The target was a cyclin N-terminal domain-containing protein from Solanales, with the sequence: MNNEELSRRRRVLEFIMQSAHDLQVPPIVKYSALSLFADRFYPTLYRIGPDKVNWLLDPTRESNLQLFALASVWIASKIHSSRPLSFKSLKSLADKSITEQHFTTRDFLDAVRATFFFKK

The starting design was a 71-residue minibinder, with the sequence: PSAEEYKYLIMAMIDIAADEVDDPELDAFVEEKLEEMENGADVKAVLRKVRNKFEALGGEKYVDIFDFLIN

Predicted structure:
Amino acid sequence: MNNEELSRRRRVLEFIMQSAHDLQVPPIVKYSALSLFADRFYPTLYRIGPDKVNWLLDPTRESNLQLFALASVWIASKIHSSRPLSFKSLKSLADKSITEQHFTTRDFLDAVRATFFFKK
Amino acid sequence: PSAEEYKYLIMAMIDIAADEVDDPELDAFVEEKLEEMENGADVKAVLRKVRNKFEALGGEKYVDIFDFLIN
């Protein structure tokens, strides 16, 4: 992993911390989201590799990593909270905070599907 | 992911799609079906019902994702 890659990863982890704060999620959700991103989404994107037809899976685009960061917060909220985040709240934050790329609701669904439900 | 993690991911995807369609009848149906999944109902059987309801209530653009998850 090169220095540019390490820096990008660190910035996205900081983005999760800020996003969790802005969404007012409990600490359990925040820490679960960090773990889900660092241990699941991020390594999976690099394992899929450069033979990607889906532009959402390109980990060198920081906006894509930000998409997966917010998806991590959303999923962690569903797993750990009795009052999970609404998707509308998550999408609103994404529209405001991911400035380099607009992502649709379908983009979120496609990202989760491609990462965790790989099929031939 | 574990079987339990896959279930929560599928439930999250259904919620996302229902939120965008924003139809009260679909929302009520989805709420009922997600509760059934939480209570141990067969995930693929519930997905087929959800898929058919989306197709009927203006969520046809999400049918391909549900078919992918079923098959």

The site on the target was almost entirely helical. Its hydrophobic residues included Trp74, Ile75, Ile79, Phe87, Leu109, Val112, Phe116 and Phe117, and these were accompanied by the basic residues Lys78, Arg106, Arg113 and Lys119. The binder faced this surface with helices 1 and 4. All structures and outcomes described here came from computational prediction rather than from measurement. Each mutant was built on, and compared with, the current lead, which was initially the starting design.

Mutant I10V, assessed against the target, showed essentially no change in predicted affinity. Ile10, in binder helix 1, had rested against target Phe117, whereas the shorter valine made no stable contact. The hydrogen bond from binder Tyr6 to the backbone of target Phe116 also disappeared. Neither interaction appeared essential, and the starting design remained the current lead.

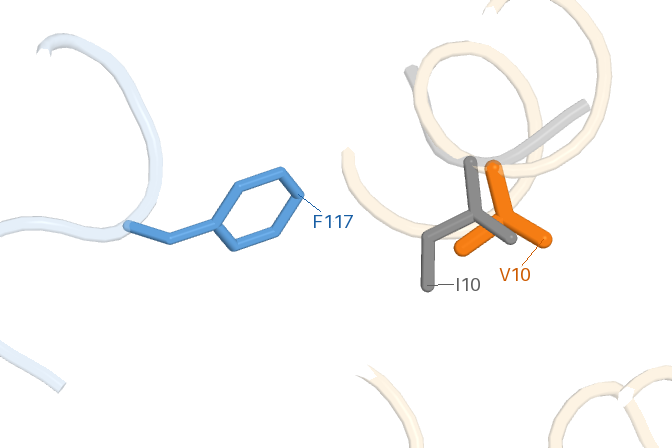
The I10V substitution beside target Phe117, with the old side chain in gray, the new one in orange and the target in blue. Dashes in these pictures mark polar contacts in a single prediction; the discussion ignores those that don't recur across predictions.

When D15E was applied, binding was predicted to persist largely unchanged. Glutamate at this helix 1 position preserved the salt bridge to target Lys78, though not the close packing that aspartate had made with it, and binder Asp19 gained a salt bridge to target Lys88. Either acid seemed acceptable, and the substitution was not kept.

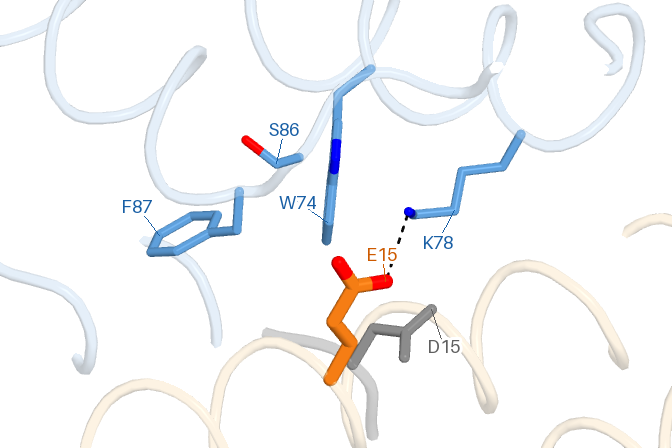
The D15E substitution with target Trp74, Lys78, Ser86 and Phe87.

The predicted effect of L9V on binding was a large improvement. Leu9, in binder helix 1, had contacted target Ile75, Phe116 and Phe117. Valine retained only the phenylalanines, but binder Pro1 now reached target Arg40 and binder Ala12 met target Lys78. A side chain branched close to the backbone may have let the helix settle more favorably against the target. This mutant became the current lead.

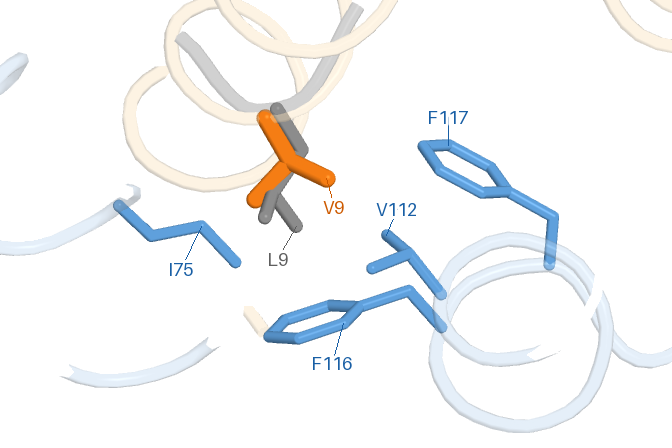
The L9V substitution with target Ile75, Val112, Phe116 and Phe117.

Introducing D64W sharply lowered the binder's predicted affinity. Asp64, in helix 4, had formed a salt bridge with target Arg106, whereas tryptophan lay against target Arg106, Leu109 and Arg113. Binder Lys61 lost its backbone hydrogen bond to Arg106, binder Ile65 parted from the same arginine, and binder Ile10 left target Phe117. The added hydrophobic surface apparently could not replace the polar interactions around Arg106, and Asp64 was retained.

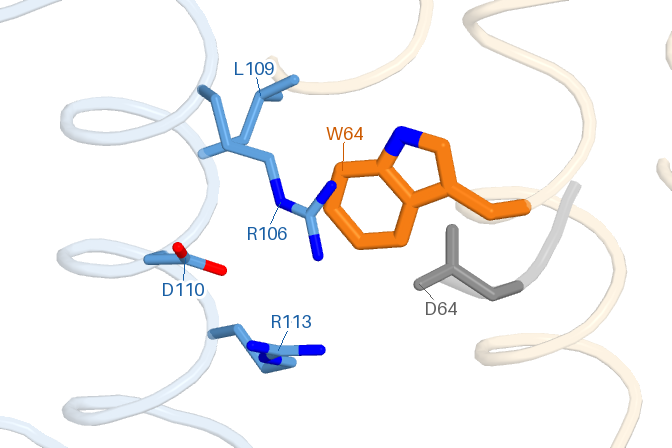
The D64W substitution with target Arg106, Leu109, Asp110 and Arg113.

With Y8K and E20D made together, the design was expected to bind the target better. Both helix 1 positions kept their partners, Lys8 contacting target Ile79 and Asp20 contacting target Thr105. Binder Val9 gained contact with target Ile75, while binder Tyr6 lost its hydrogen bond to the backbone of target Phe116. These small shifts did not clearly explain the gain, and neither substitution could be credited alone. Both were carried forward in the current lead.

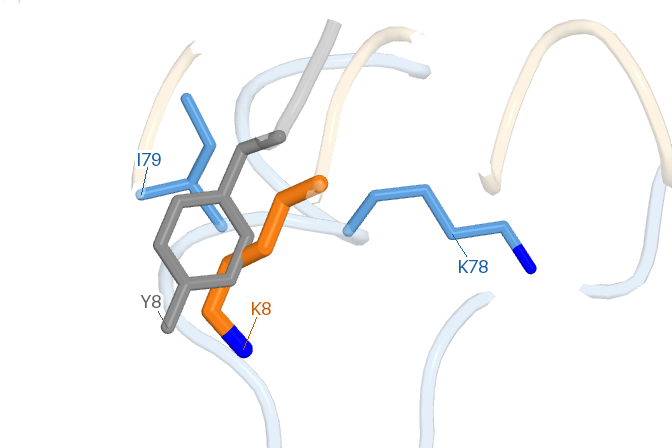
The Y8K substitution with target Lys78 and Ile79.

The mutant combining P1D and M13I showed a large loss in predicted affinity. Met13, in binder helix 1, had spanned target Leu109, Val112, Arg113 and Phe117, but isoleucine reached only Leu109 and Val112. At the binder's N terminus, aspartate gave up the contact of Pro1 with target Arg40. Binder Ile65 gained target Arg113, while binder Asp19 lost its salt bridge to target Lys88. Poorer coverage of the hydrophobic surface was a plausible cause, although the substitutions could not be separated. Neither was kept.

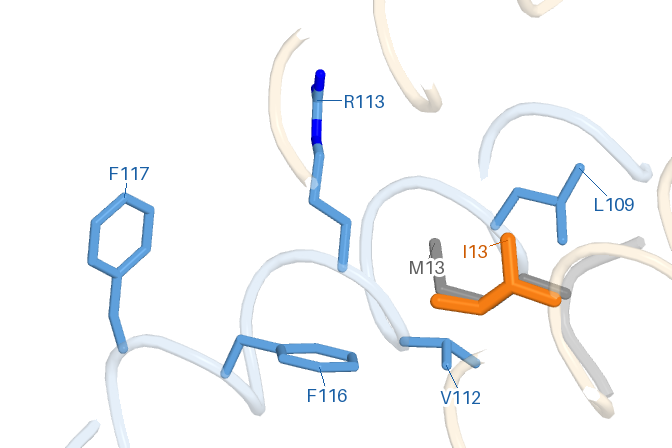
The M13I substitution with target Leu109, Val112, Arg113, Phe116 and Phe117.

When L69Y was applied, the modelled interaction weakened greatly. Leu69, in binder helix 4, had sat against target Phe117, and tyrosine contacted target Arg113 instead. In helix 1, binder Val9, Ile10 and Met13 lost target Ile75, Phe117 and Arg113, respectively. This suggested that the larger ring disturbed the fit of both helices, and the current lead kept its leucine.

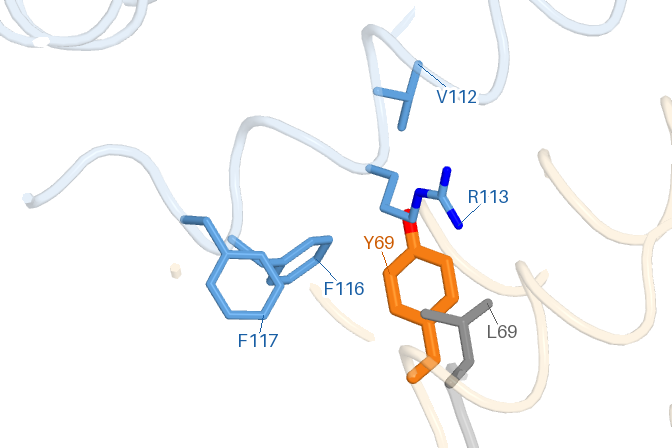
The L69Y substitution with target Val112, Arg113, Phe116 and Phe117.

The computed effect of M13F on binding, judged against the current lead, was a large reduction. Phenylalanine touched the same target residues as methionine, namely Leu109, Val112, Arg113 and Phe117, so the contacts did not explain the result. A rigid ring may have fitted this space less well than a flexible chain. The mutant was set aside.

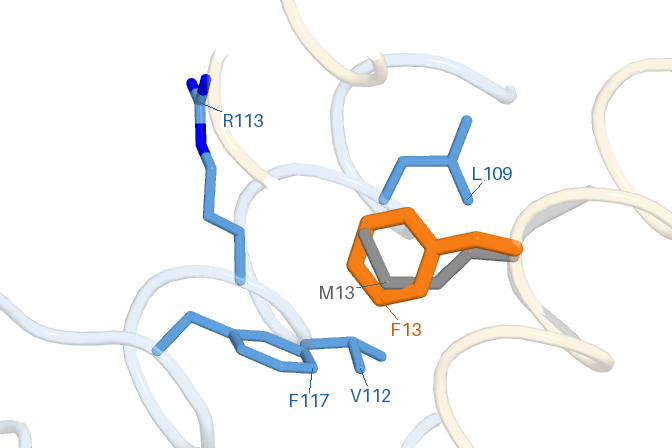
The M13F substitution with target Leu109, Val112, Arg113 and Phe117.

Introducing M13W greatly lowered predicted affinity. Tryptophan kept target Leu109, Val112 and Phe117 and added a hydrogen bond to the Leu109 backbone, but no longer met Arg113. Binder Pro1, Tyr6 and Ile65 also lost target Arg40, Phe116 and Leu109, respectively. The bulky indole probably cost more in surrounding packing than its hydrogen bond returned, and it was not adopted.

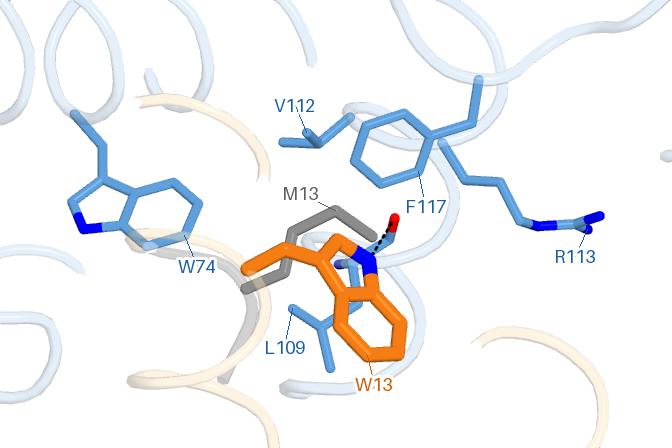
The M13W substitution with target Trp74, Leu109, Val112, Arg113 and Phe117.

With D19P, the design was expected to bind far worse. Asp19, in binder helix 1, had contacted target Phe87 and formed a salt bridge with target Lys88. The mutant could not be placed reliably on the target, so its contacts were unknown. Proline lacks the amide hydrogen needed for helical hydrogen bonding, and it may have distorted the helix as well as removing the charge. The current lead was unchanged.

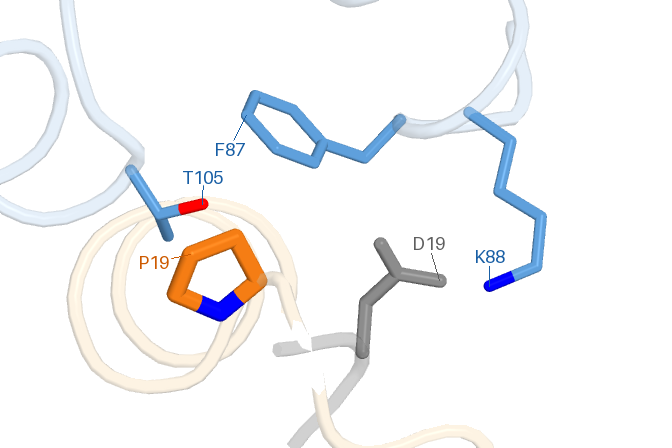
The D19P mutant laid onto the earlier design's pose, with target Phe87, Lys88 and Thr105.

The mutant carrying K8Q and D19E showed about the same predicted affinity as the current lead. Binder Lys8 had leaned on target Ile79, whereas glutamine only grazed Lys78 and Ile79. Binder Glu19 stayed against target Phe87 and Lys88, exchanging the salt bridge for hydrogen bonds to their backbone. The substitutions may have been individually neutral or may have offset each other, and neither was carried forward.

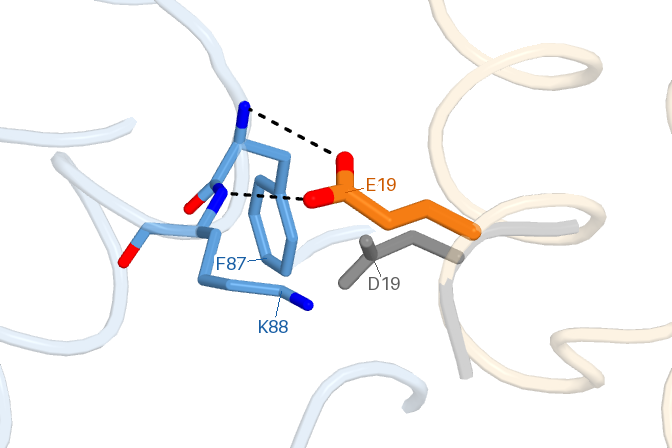
The D19E substitution with target Phe87 and Lys88.

When K61D and L69W were applied in helix 4, binding was predicted to weaken severely. Binder position 61 kept its hydrogen bond to target Arg106, as befits a backbone interaction. Tryptophan at position 69 contacted target Phe116 in place of Phe117, binder Tyr6 and Val9 also lost Phe117, and binder Pro1 left target Arg40. The resemblance to L69Y pointed to the large ring, although a contribution from K61D could not be excluded. Both were discarded.

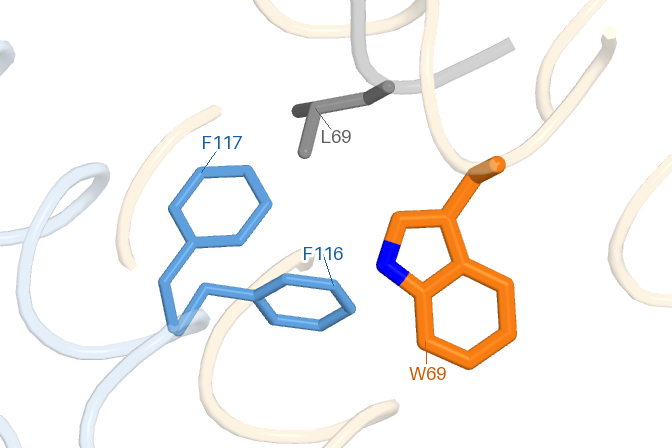
The L69W substitution with target Phe116 and Phe117.

The predicted effect of F68D with N71D was roughly neutral. Phe68, in binder helix 4, had lain against target Arg113, Phe117 and Lys119. Aspartate lost Phe117 but formed salt bridges with both basic residues and preserved the backbone hydrogen bond to Lys119. At the binder's C terminus, Asp71 lost the backbone hydrogen bond that Asn71 had made to that lysine. Charge pairing may have compensated for the lost aromatic contact, but the pair was not adopted.

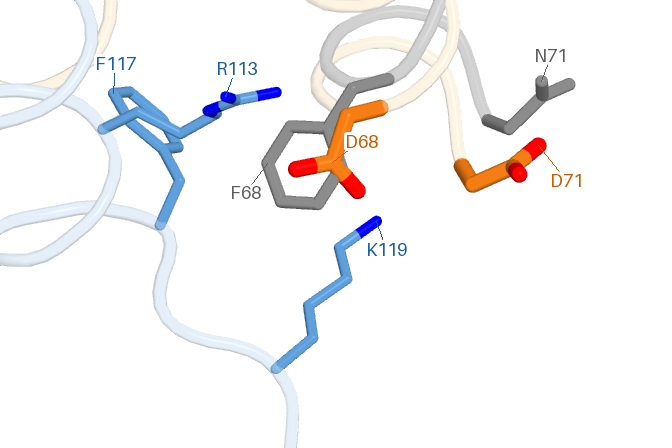
The F68D and N71D substitutions with target Arg113, Phe117 and Lys119.

Introducing M13L lowered the binder's predicted affinity. Leucine kept target Leu109 and Val112 but fell short of Arg113 and Phe117. Elsewhere, binder Tyr6 gained a hydrogen bond to target Arg40, and binder Asp19 lost its salt bridge to target Lys88. Because leucine resembles methionine in size and hydrophobicity, the result suggested that the unbranched shape mattered. Met13 stayed in the current lead.

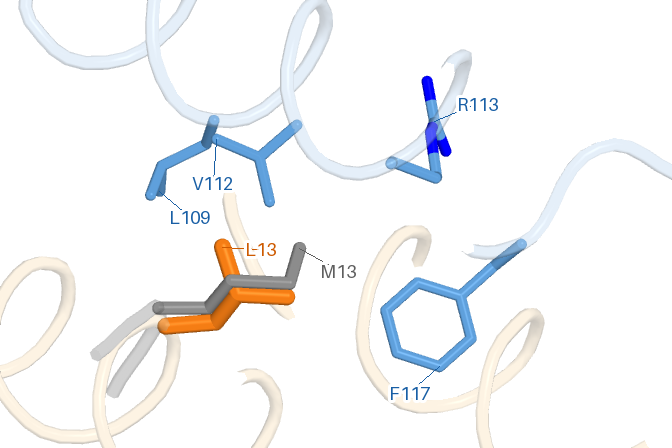
The M13L substitution with target Leu109, Val112, Arg113 and Phe117.

With M13L and N71Q made together, the design was expected to bind far worse. Binder Leu13 here reached target Phe117 as well as Leu109 and Val112, though still not Arg113. Binder Gln71 merely brushed target Lys119, without the former backbone hydrogen bond. N71Q may have added to the penalty seen with leucine alone, but it was not examined by itself. Neither substitution was kept.

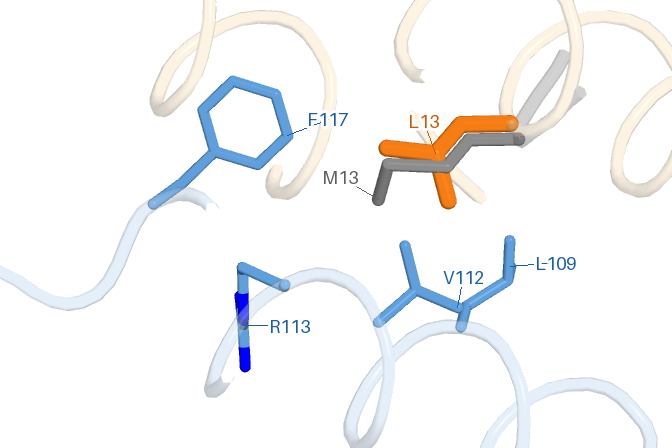
The M13L substitution in the double mutant, with target Leu109, Val112, Arg113 and Phe117.

The mutant combining V9I and N52D showed no appreciable change in predicted affinity. Binder Ile9 kept target Ile75, Phe116 and Phe117 and added Ile79, while position 52, in helix 3, had no stable target contact in either form. Binder Glu5 and Ile16 gained target Ile79 and Thr105, respectively, but the salt bridges of binder Asp15 and Asp19 were lost. Isoleucine shares the β-branching of valine and the size of leucine, so its tolerance suggested that shape mattered more than volume at position 9. The current lead stood.

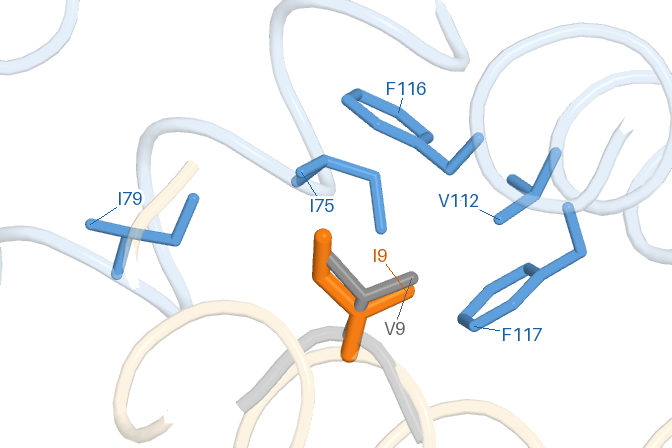
The V9I substitution with target Ile75, Ile79, Val112, Phe116 and Phe117.

When A12G was applied, binding was predicted to strengthen greatly. Ala12, in binder helix 1, had pressed against target Trp74 and Lys78, which glycine scarcely touched. Binder Val9 now reached target Trp74 and Ile79, and binder Glu5 also met Ile79. Binder Met13 lost target Arg113, and the salt bridges from binder Asp15 and Asp19 to target Lys78 and Lys88 disappeared. Although glycine usually destabilizes a helix, removing the methyl group may have allowed a closer approach to the hydrophobic surface. This mutant became the current lead.

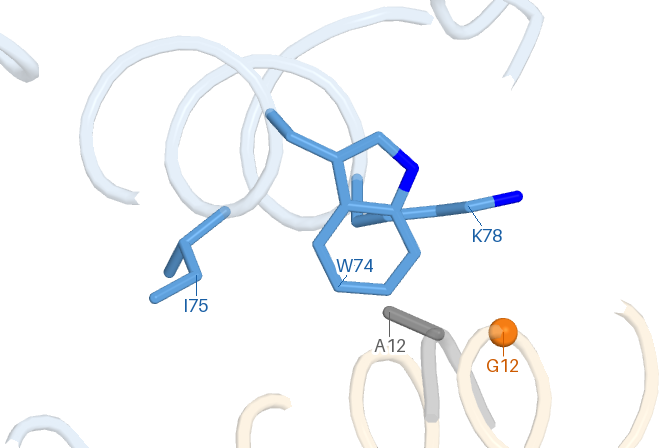
The A12G substitution with target Trp74, Ile75 and Lys78.

The best design overall thus carried Y8K, L9V, A12G and E20D. Its interface was modelled with confidence, and it was predicted to bind far better than the starting design. Its sequence was: PSAEEYKKVIMGMIDIAADDVDDPELDAFVEEKLEEMENGADVKAVLRKVRNKFEALGGEKYVDIFDFLIN

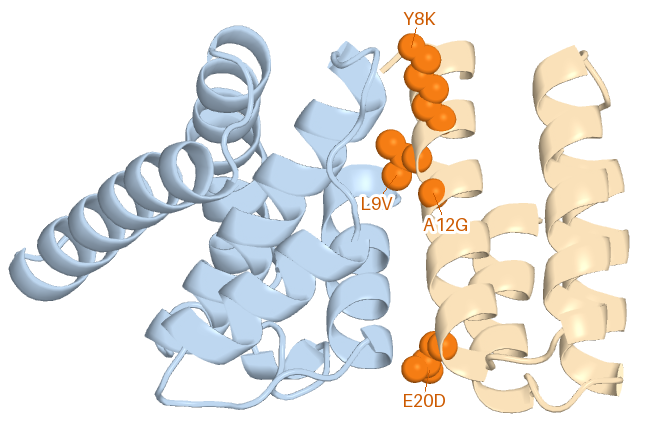
The whole final complex, with the target in pale blue, the binder in pale orange and the side chains that differ from the start as orange spheres.

Taken together, the predictions favored a binder whose helix 1 fitted closely against the target's hydrophobic surface. This meant a β-branched residue at position 9, facing target Phe116 and Phe117, and glycine at position 12, opposite target Trp74 and Lys78. At position 13, over target Leu109, Val112 and Phe117, flexible methionine was preferred to every replacement examined. Binder Ile16 covered target Trp74, Phe87, Phe108 and Leu109, but was never varied. In helix 4, the predictions favored aspartate at position 64, paired with target Arg106, and leucine at position 69, against target Phe117.

Binder positions 8, 10, 15 and 68 appeared more permissive, and the salt bridges from helix 1 seemed dispensable. The changes to avoid, according to the predictions, were branched or aromatic residues at position 13, tryptophan at position 64, large aromatic rings at position 69 and proline at position 19. Additional contacts did not reliably improve predicted binding, and both of the large gains came from making a helix 1 side chain smaller.